# Shaping a nanobody against heat shock protein Hsp15

The site on Hsp15, a heat shock protein from Rhodobacterales, posed a problem of mixed chemistry. Its strands placed arginine and glutamate among threonines and a valine, while nearby loops added polar groups, more positive charge, a leucine and prolines. A binder had to cover the nonpolar patches without stripping water from charged groups and leaving them unpaired.

Target sequence: MARRAKKGGGTAAPNQNGSPDEDTDSPDSCRIDKWLFYTRFFKTRSLATEMITKGRLRINGQRQPKPGHAVRPGDTLTFPMAKETRVIRVGSIATRRGPAAEAQSHYTDLAPPPDATLSPLE

Starting nanobody: QVQLVESGGGLVQAGGSLRLSCAASGSLGRVYIMGWYRQAPGKQRELVAAIIGNIVLNYADSVKGRFTLSRDNAKNTVYLQMNSLKPEDTAVYYCNVDTDEEYWGQGTQVTVSS

Computed backbone of the complex, before any changes:
Amino acid sequence: MARRAKKGGGTAAPNQNGSPDEDTDSPDSCRIDKWLFYTRFFKTRSLATEMITKGRLRINGQRQPKPGHAVRPGDTLTFPMAKETRVIRVGSIATRRGPAAEAQSHYTDLAPPPDATLSPLE
Amino acid sequence: QVQLVESGGGLVQAGGSLRLSCAASGSLGRVYIMGWYRQAPGKQRELVAAIIGNIVLNYADSVKGRFTLSRDNAKNTVYLQMNSLKPEDTAVYYCNVDTDEEYWGQGTQVTVSS
């Protein structure tokens, strides 16, 4: 999983000095707006960014309005989608926007919507 | 349209225990976060612990192993059990409920004397 081919390839190396940079991807973190787009919760990165800057995203229970904030495996995300609030445990850092099955492999849905037949991914 | 009732604060000696509670009522919806923040004099308000459903989302590092957050979902009430209290835990503790809107309790003073 950590060696999955990434579109950007050249920035896959860990952050320098082990210190995270919110604008730099690594095997253990990436920007939350990118992650939400790659995992198909939002159809575009701009839609994810808009939700975040409006203050609608919580990471581990705390509002996070910075779309470049780093997300890591183990984080719990809470955010609105259409008619339902989603509660998502991050499992791994997605490196591309792949098919729905690949996207779903990166997280656990901790509060699945009551109507699973209409549970949209963007 | 959400009401919060906090209780359980007070004065206690270092090493003691307190239990805070916060009961939420009103238009909560299906999915909402409940938790506790605290603010010491001259400091920013910080998250202490938060829970959604029966899943604890986080504890502040400074309280891990000493504080336990739990929830009675039938009563929409959260409890913060605070053990092995230290003077550094002295703060106003605020219940927080996050739905589509954010709600705050009035705050309850916790004072830990050395």

All structures and binding outcomes here were predicted from models of the complex, not measured. Residues are numbered sequentially along each chain, not by an antibody scheme, and every substitution was in the binder.

In the starting model, Arg30 of the binder's first recognition loop, CDR1, formed a salt bridge with target Glu84 and lay against Pro114. Binder Val31 met target Thr85, and Ile33 met target Arg58 and Thr78. In CDR2, Ile52, Ile55, Leu57 and Asn58 rested on target Val87, Leu110, Thr76 and Asn60, respectively, while framework Leu47 touched target Gln62. In CDR3, Asp98 paired with target Arg58 and Arg63, and Glu102 also paired with Arg63.

1. The first candidate changed aspartate 98 to glutamine and was expected to make little difference, so the starting sequence remained the working design. The salt bridges to target Arg58 and Arg63 gave way to a hydrogen bond with Arg58. Residue 98 still lay against that arginine, although binder Ile33 no longer did. A neutral, polar side chain apparently could stand in for the charge here.

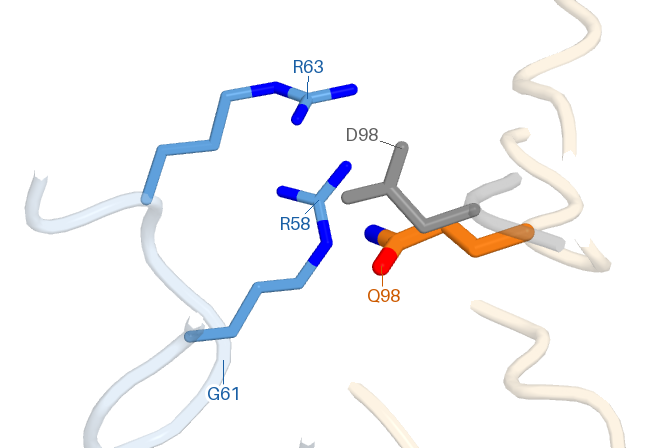
Aspartate 98 to glutamine, with the old side chain gray, the new one orange and target Arg58, Gly61 and Arg63 blue. Dashes in these pictures mark polar contacts in a single prediction; the text counts only contacts that most of the models share.

2. Changing isoleucine 33 to valine, leucine 57 to glutamine and glutamate 102 to glutamine was expected to help. The shorter Val33 kept target Arg58 but lost Thr78. Gln57 made no lasting contact, and binder Val56 took over at target Thr76. Gln102 stayed against target Arg63 without the salt bridge. These contacts did not readily explain the gain, and no single substitution could be credited. All three entered the working design.

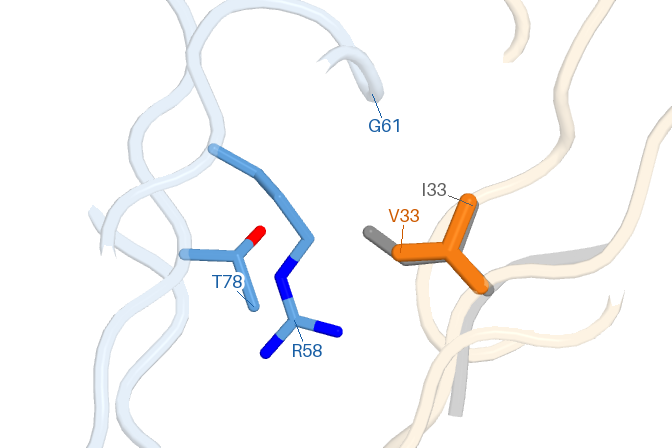
Isoleucine 33 to valine, beside target Arg58, Gly61 and Thr78.

3. Arginine 30 to asparagine, paired with aspartate 100 to proline, was expected to hurt badly and was discarded. In the working design, Arg30 only grazed target Glu84, Thr85, Ala111 and Pro112, and Asp100 grazed target Arg63. The candidate could not be placed reliably on the target. Losing arginine's reach and charge, or constraining the CDR3 backbone with proline, may have been responsible.

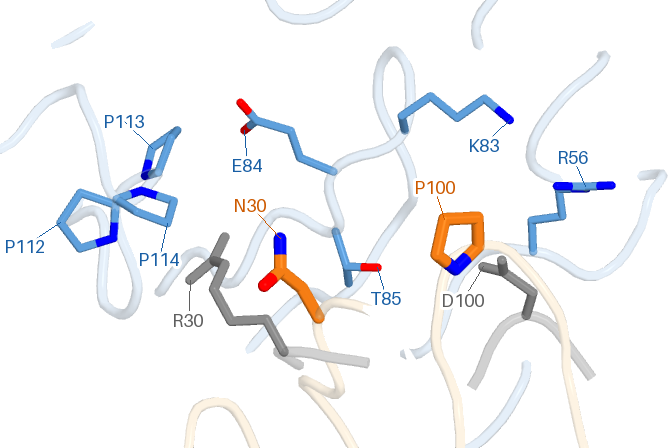
Aspartate 100 to proline and arginine 30 to asparagine, with target residues including Arg56, Glu84, Thr85 and Pro114.

4. The next candidate combined arginine 30 to serine, isoleucine 52 to lysine and isoleucine 55 to tyrosine. It was expected to hurt greatly and was dropped. The isoleucines had covered target Val87 and Leu110, and no convincing binding geometry remained. A charge and a bulky ring plausibly suited that aliphatic patch poorly, though the loss of binder Arg30 could also have contributed.

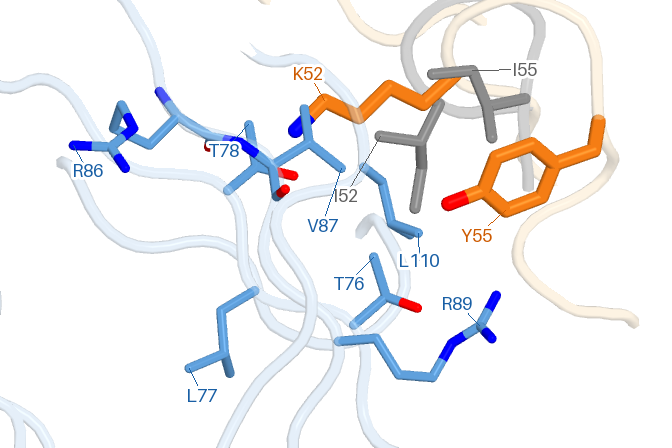
Isoleucine 55 to tyrosine and isoleucine 52 to lysine, overlaid on the earlier pose near target Thr76, Val87 and Leu110.

5. On its own, arginine 30 to alanine was expected to hurt, so the arginine stayed. Of its light contacts, alanine retained only target Thr85, and the binder shifted. Tyr32 replaced Val31 against target Thr85, Ile55 gained target Ala111, and Ile52 left target Val87. The long, positive side chain seemed to help position the binder even when its contacts were faint.

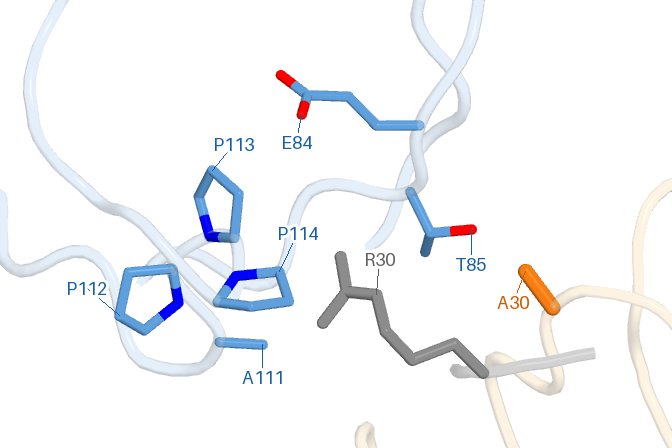
Arginine 30 to alanine, near target Glu84, Thr85 and Ala111 through Pro114.

6. Together, alanine 50 to serine and isoleucine 52 to serine were expected to hurt severely, and neither was kept. Ala50 had brushed target Gly61, and Ile52 had rested on target Val87. With the serines, the model was too uncertain to assign contacts. Small hydroxyl-bearing side chains probably offered too little nonpolar surface while being costlier to remove from water.

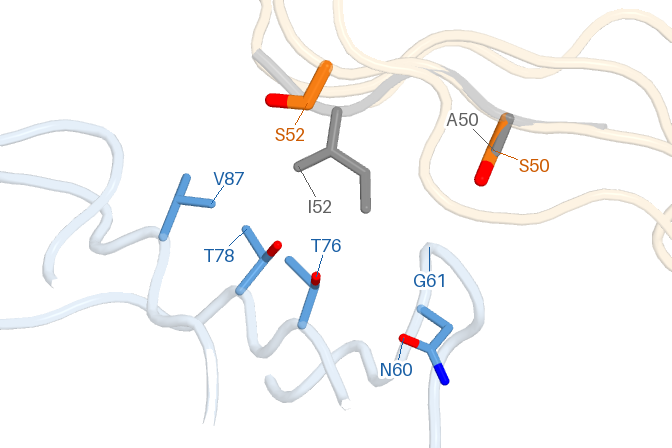
Isoleucine 52 to serine and alanine 50 to serine, overlaid on the earlier pose near target Gly61, Thr76 and Val87.

7. Valine 33 to isoleucine, with threonine 99 to serine, was expected to help greatly, and this candidate became the working design. The restored Ile33 reached target Gly61 and Thr78 as well as Arg58, while Ser99 preserved a backbone hydrogen bond to that arginine. Binder Ile52 moved from target Val87 to Asn60, Gly61 and Thr76, and binder Val56 left Thr76. Asp98 lay less closely against target Arg58 but kept the salt bridge. Isoleucine's extra carbon may have filled the interface better, but its effect was not separated from the serine's.

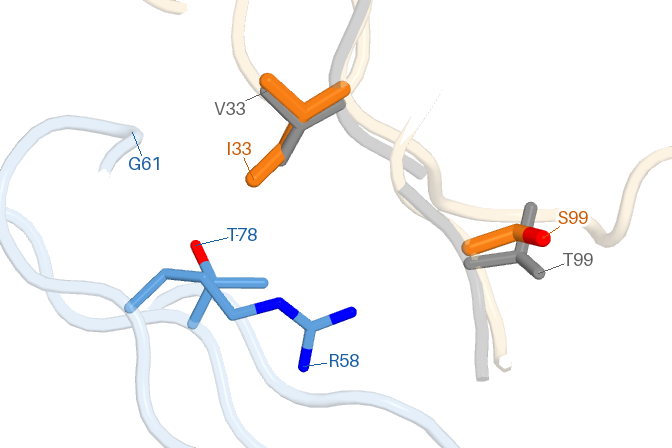
Valine 33 to isoleucine and threonine 99 to serine, with target Arg58, Gly61 and Thr78.

8. A candidate carrying arginine 30 to serine, tyrosine 32 to phenylalanine and isoleucine 52 to leucine was expected to hurt sharply and was set aside. Arg30 had been lying against target Pro114 and Ile52 against target Asn60, Gly61 and Thr76, whereas Tyr32 had no consistent partner. No dependable complex emerged. The two contacting positions were the likelier causes, although tyrosine could have supported its own loop.

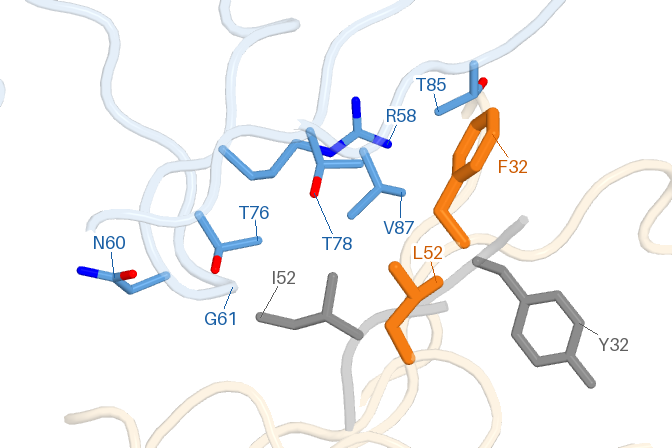
Isoleucine 52 to leucine and tyrosine 32 to phenylalanine, overlaid on the earlier pose near target Asn60, Gly61, Thr76 and Thr85.

9. Isoleucine 52 to leucine, isoleucine 55 to methionine and aspartate 100 to glutamate were jointly expected to hurt, leaving the working design unchanged. Leu52 met target Val87 instead of Asn60, Gly61 and Thr76, while binder Gln57 picked up Asn60 and Gly61. Met55 merely skimmed target Arg89 and Leu110, where isoleucine had sat firmly on Leu110 and Ala111. Glu100 kept a faint contact with target Arg56 but not Arg63. This suggested that isoleucine's compact, branched shape mattered beyond its hydrophobicity.

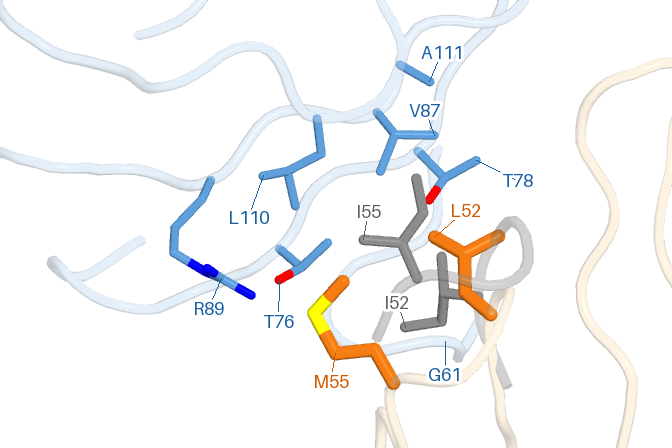
Isoleucine 52 to leucine and isoleucine 55 to methionine, near target Val87, Arg89, Leu110 and Ala111.

10. The combination of arginine 30 to serine, isoleucine 52 to leucine and glycine 53 to serine was expected to hurt badly and was not adopted. It altered the side chains facing target Pro114 and the patch around Gly61, and the binder's placement became uncertain. Gly53 had no regular contact, but glycine permits turns that other residues resist. The substitutions shared with candidate 8 pointed to a common cause without isolating one.

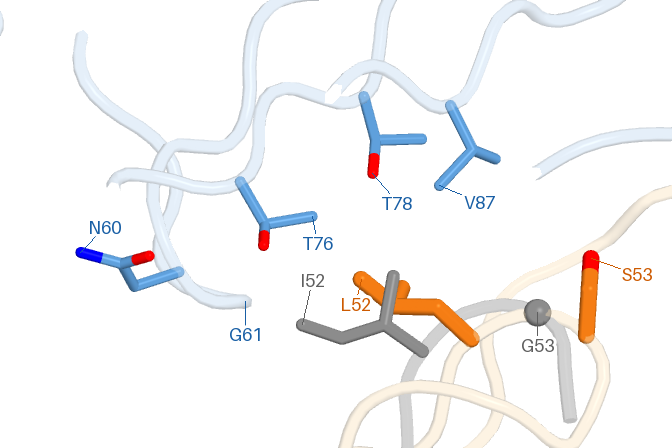
Isoleucine 52 to leucine and glycine 53 to serine, near target Asn60, Gly61, Thr76 and Val87.

11. Changing isoleucine 55 to tyrosine and glutamine 102 to asparagine was expected to hurt greatly, so both were dropped. Ile55 had covered target Leu110 and Ala111, and Gln102 had lain along target Arg63. The new contacts could not be read with confidence. Tyrosine may have been too large, as suspected in candidate 4, or asparagine too short to reach the arginine.

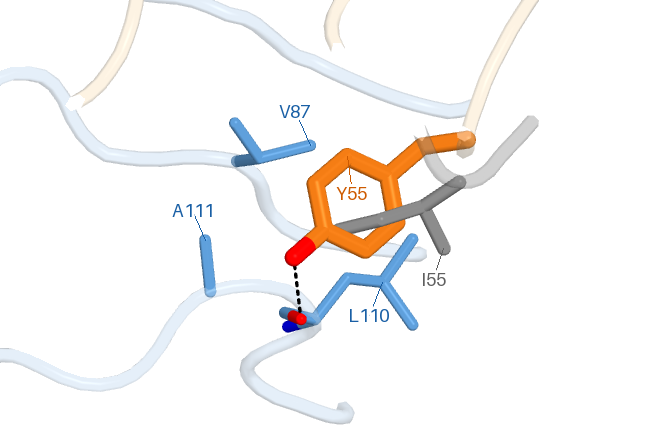
Isoleucine 55 to tyrosine, with target Val87, Leu110 and Ala111.

12. Arginine 30 to lysine came with asparagine 58 to serine and serine 99 to tyrosine. The set was expected to hurt severely and was rejected. Previously, Arg30 had met target Pro114, binder Asn58 had hydrogen-bonded to the backbone of target Asn60, and Ser99 had made its backbone bond to target Arg58. No trustworthy arrangement replaced these. Lysine preserved the charge, but its different shape, a shortened residue 58 or a crowded residue 99 could each have mattered.

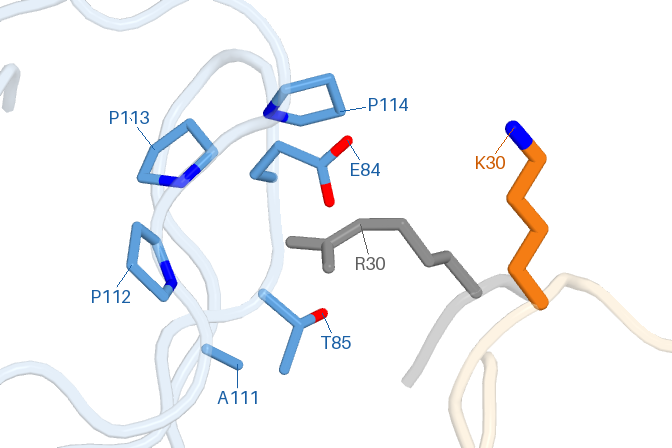
Arginine 30 to lysine, overlaid on the earlier pose near target Glu84, Thr85 and Pro114.

13. The single substitution of aspartate 98 to tyrosine was expected to hurt badly, and aspartate was retained. Its carboxylate had bridged target Arg58 and Arg63, whereas the tyrosine candidate found no reliable fit. Because glutamine had been tolerated, bulk seemed a better explanation than lost charge alone. That earlier candidate still had binder Glu102, however, so the charge might have mattered more by this stage.

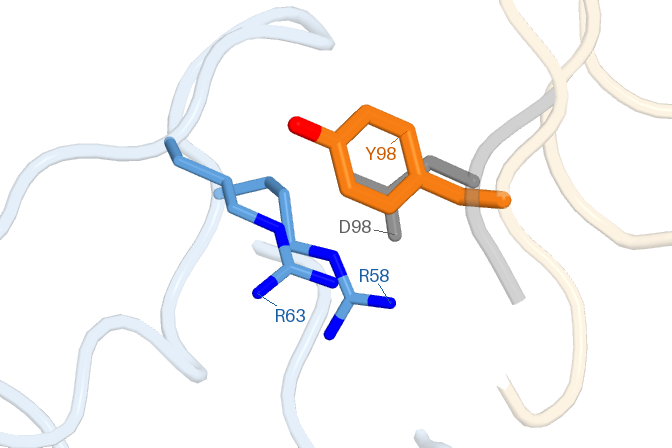
Aspartate 98 to tyrosine, overlaid on the earlier pose beside target Arg58 and Arg63.

14. Glycine 29 to proline was expected to help and joined the working design. Neither residue made a sustained contact with the target, so contacts did not explain the gain. Proline restricts a backbone that glycine leaves flexible, and it may have steadied CDR1 in a shape that presented neighbouring Arg30 and Val31 well.

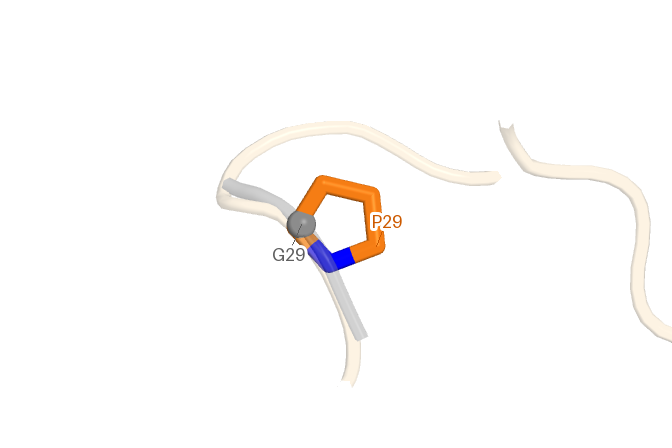
Glycine 29 to proline, with no target residue close enough to be drawn.

15. Next came asparagine 58 to tyrosine, which was expected to hurt greatly and was not kept. It removed the amide that had hydrogen-bonded to the backbone of target Asn60, and the modelled complex became unreliable. A backbone partner has little freedom to adjust, and tyrosine's hydroxyl probably lay too far out to serve instead.

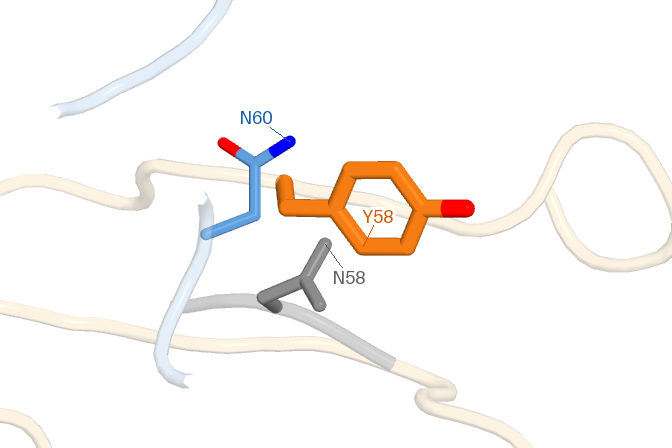
Asparagine 58 to tyrosine, beside target Asn60.

16. Asparagine 58 to histidine was expected to hurt severely too, and the working design stood. No well-defined interface replaced the one containing the bond to target Asn60. Histidine is smaller than tyrosine and can donate or accept hydrogen bonds, so the position appeared to depend on asparagine's particular size and geometry.

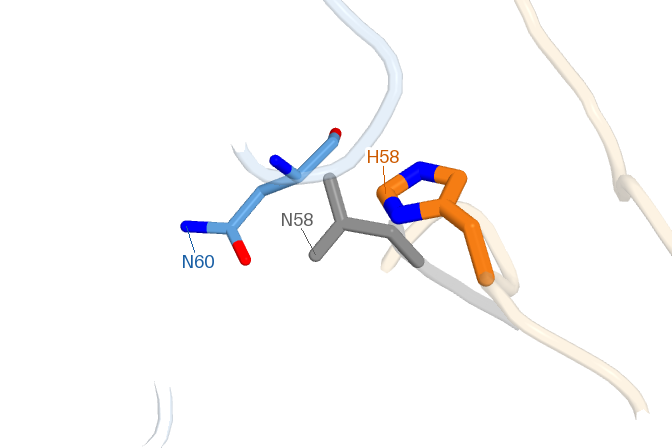
Asparagine 58 to histidine, beside target Asn60.

17. Isoleucine 55 to leucine, together with aspartate 98 to tryptophan, was expected to hurt badly and was discarded. The old side chains had covered target Leu110 and Ala111 and paired with target Arg58 and Arg63, but the new ones could not be located with confidence. The result echoed candidate 13 in suggesting that a large ring fitted poorly at position 98, though leucine's share remained unknown.

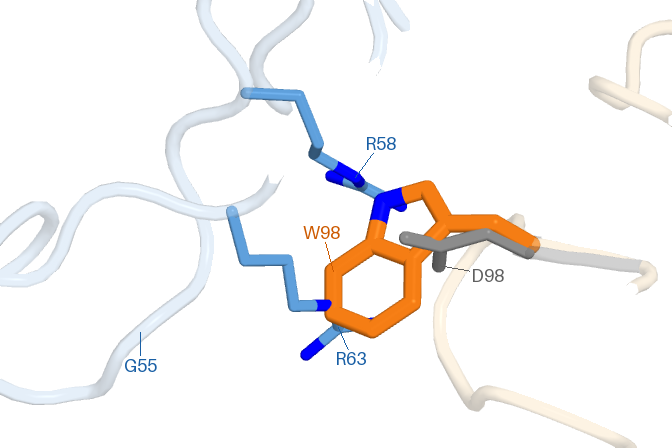
Aspartate 98 to tryptophan, overlaid on the earlier pose near target Gly55, Arg58 and Arg63.

The best design overall was candidate 14, which had a confidently modelled interface and was predicted to bind far better than the start. It carried glycine 29 to proline, leucine 57 to glutamine, threonine 99 to serine and glutamate 102 to glutamine, with position 33 back at isoleucine.

Final sequence: QVQLVESGGGLVQAGGSLRLSCAASGSLPRVYIMGWYRQAPGKQRELVAAIIGNIVQNYADSVKGRFTLSRDNAKNTVYLQMNSLKPEDTAVYYCNVDSDEQYWGQGTQVTVSS

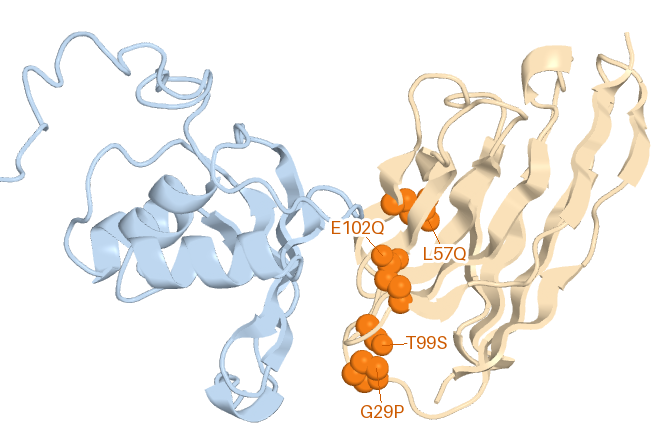
The final complex, with the target pale blue, the binder pale orange and side chains that differ from the start as orange spheres.

Against this target, the predictions favored compact, branched nonpolar side chains: binder Ile33 on target Arg58, Gly61 and Thr78, Ile52 on target Asn60, Gly61 and Thr76, and Ile55 on target Leu110 and Ala111. The evidence for each came from combined substitutions. Binder Val31 and Leu47 added contacts with target Thr85 and Gln62 but were never varied.

Around these, the predictions favored Arg30 reaching target Glu84 and Pro114, Asn58 bonding to the backbone of target Asn60, and a modest polar residue such as Asp98 facing target Arg58 and Arg63. Binder Ser99 and Gln102 met the same arginines without adding charge, and Pro29 was favored without a direct contact. The changes to avoid were rings at binder positions 58 and 98, shortening Arg30 and, less certainly, making Ile52 or Ile55 polar, bulkier or differently branched.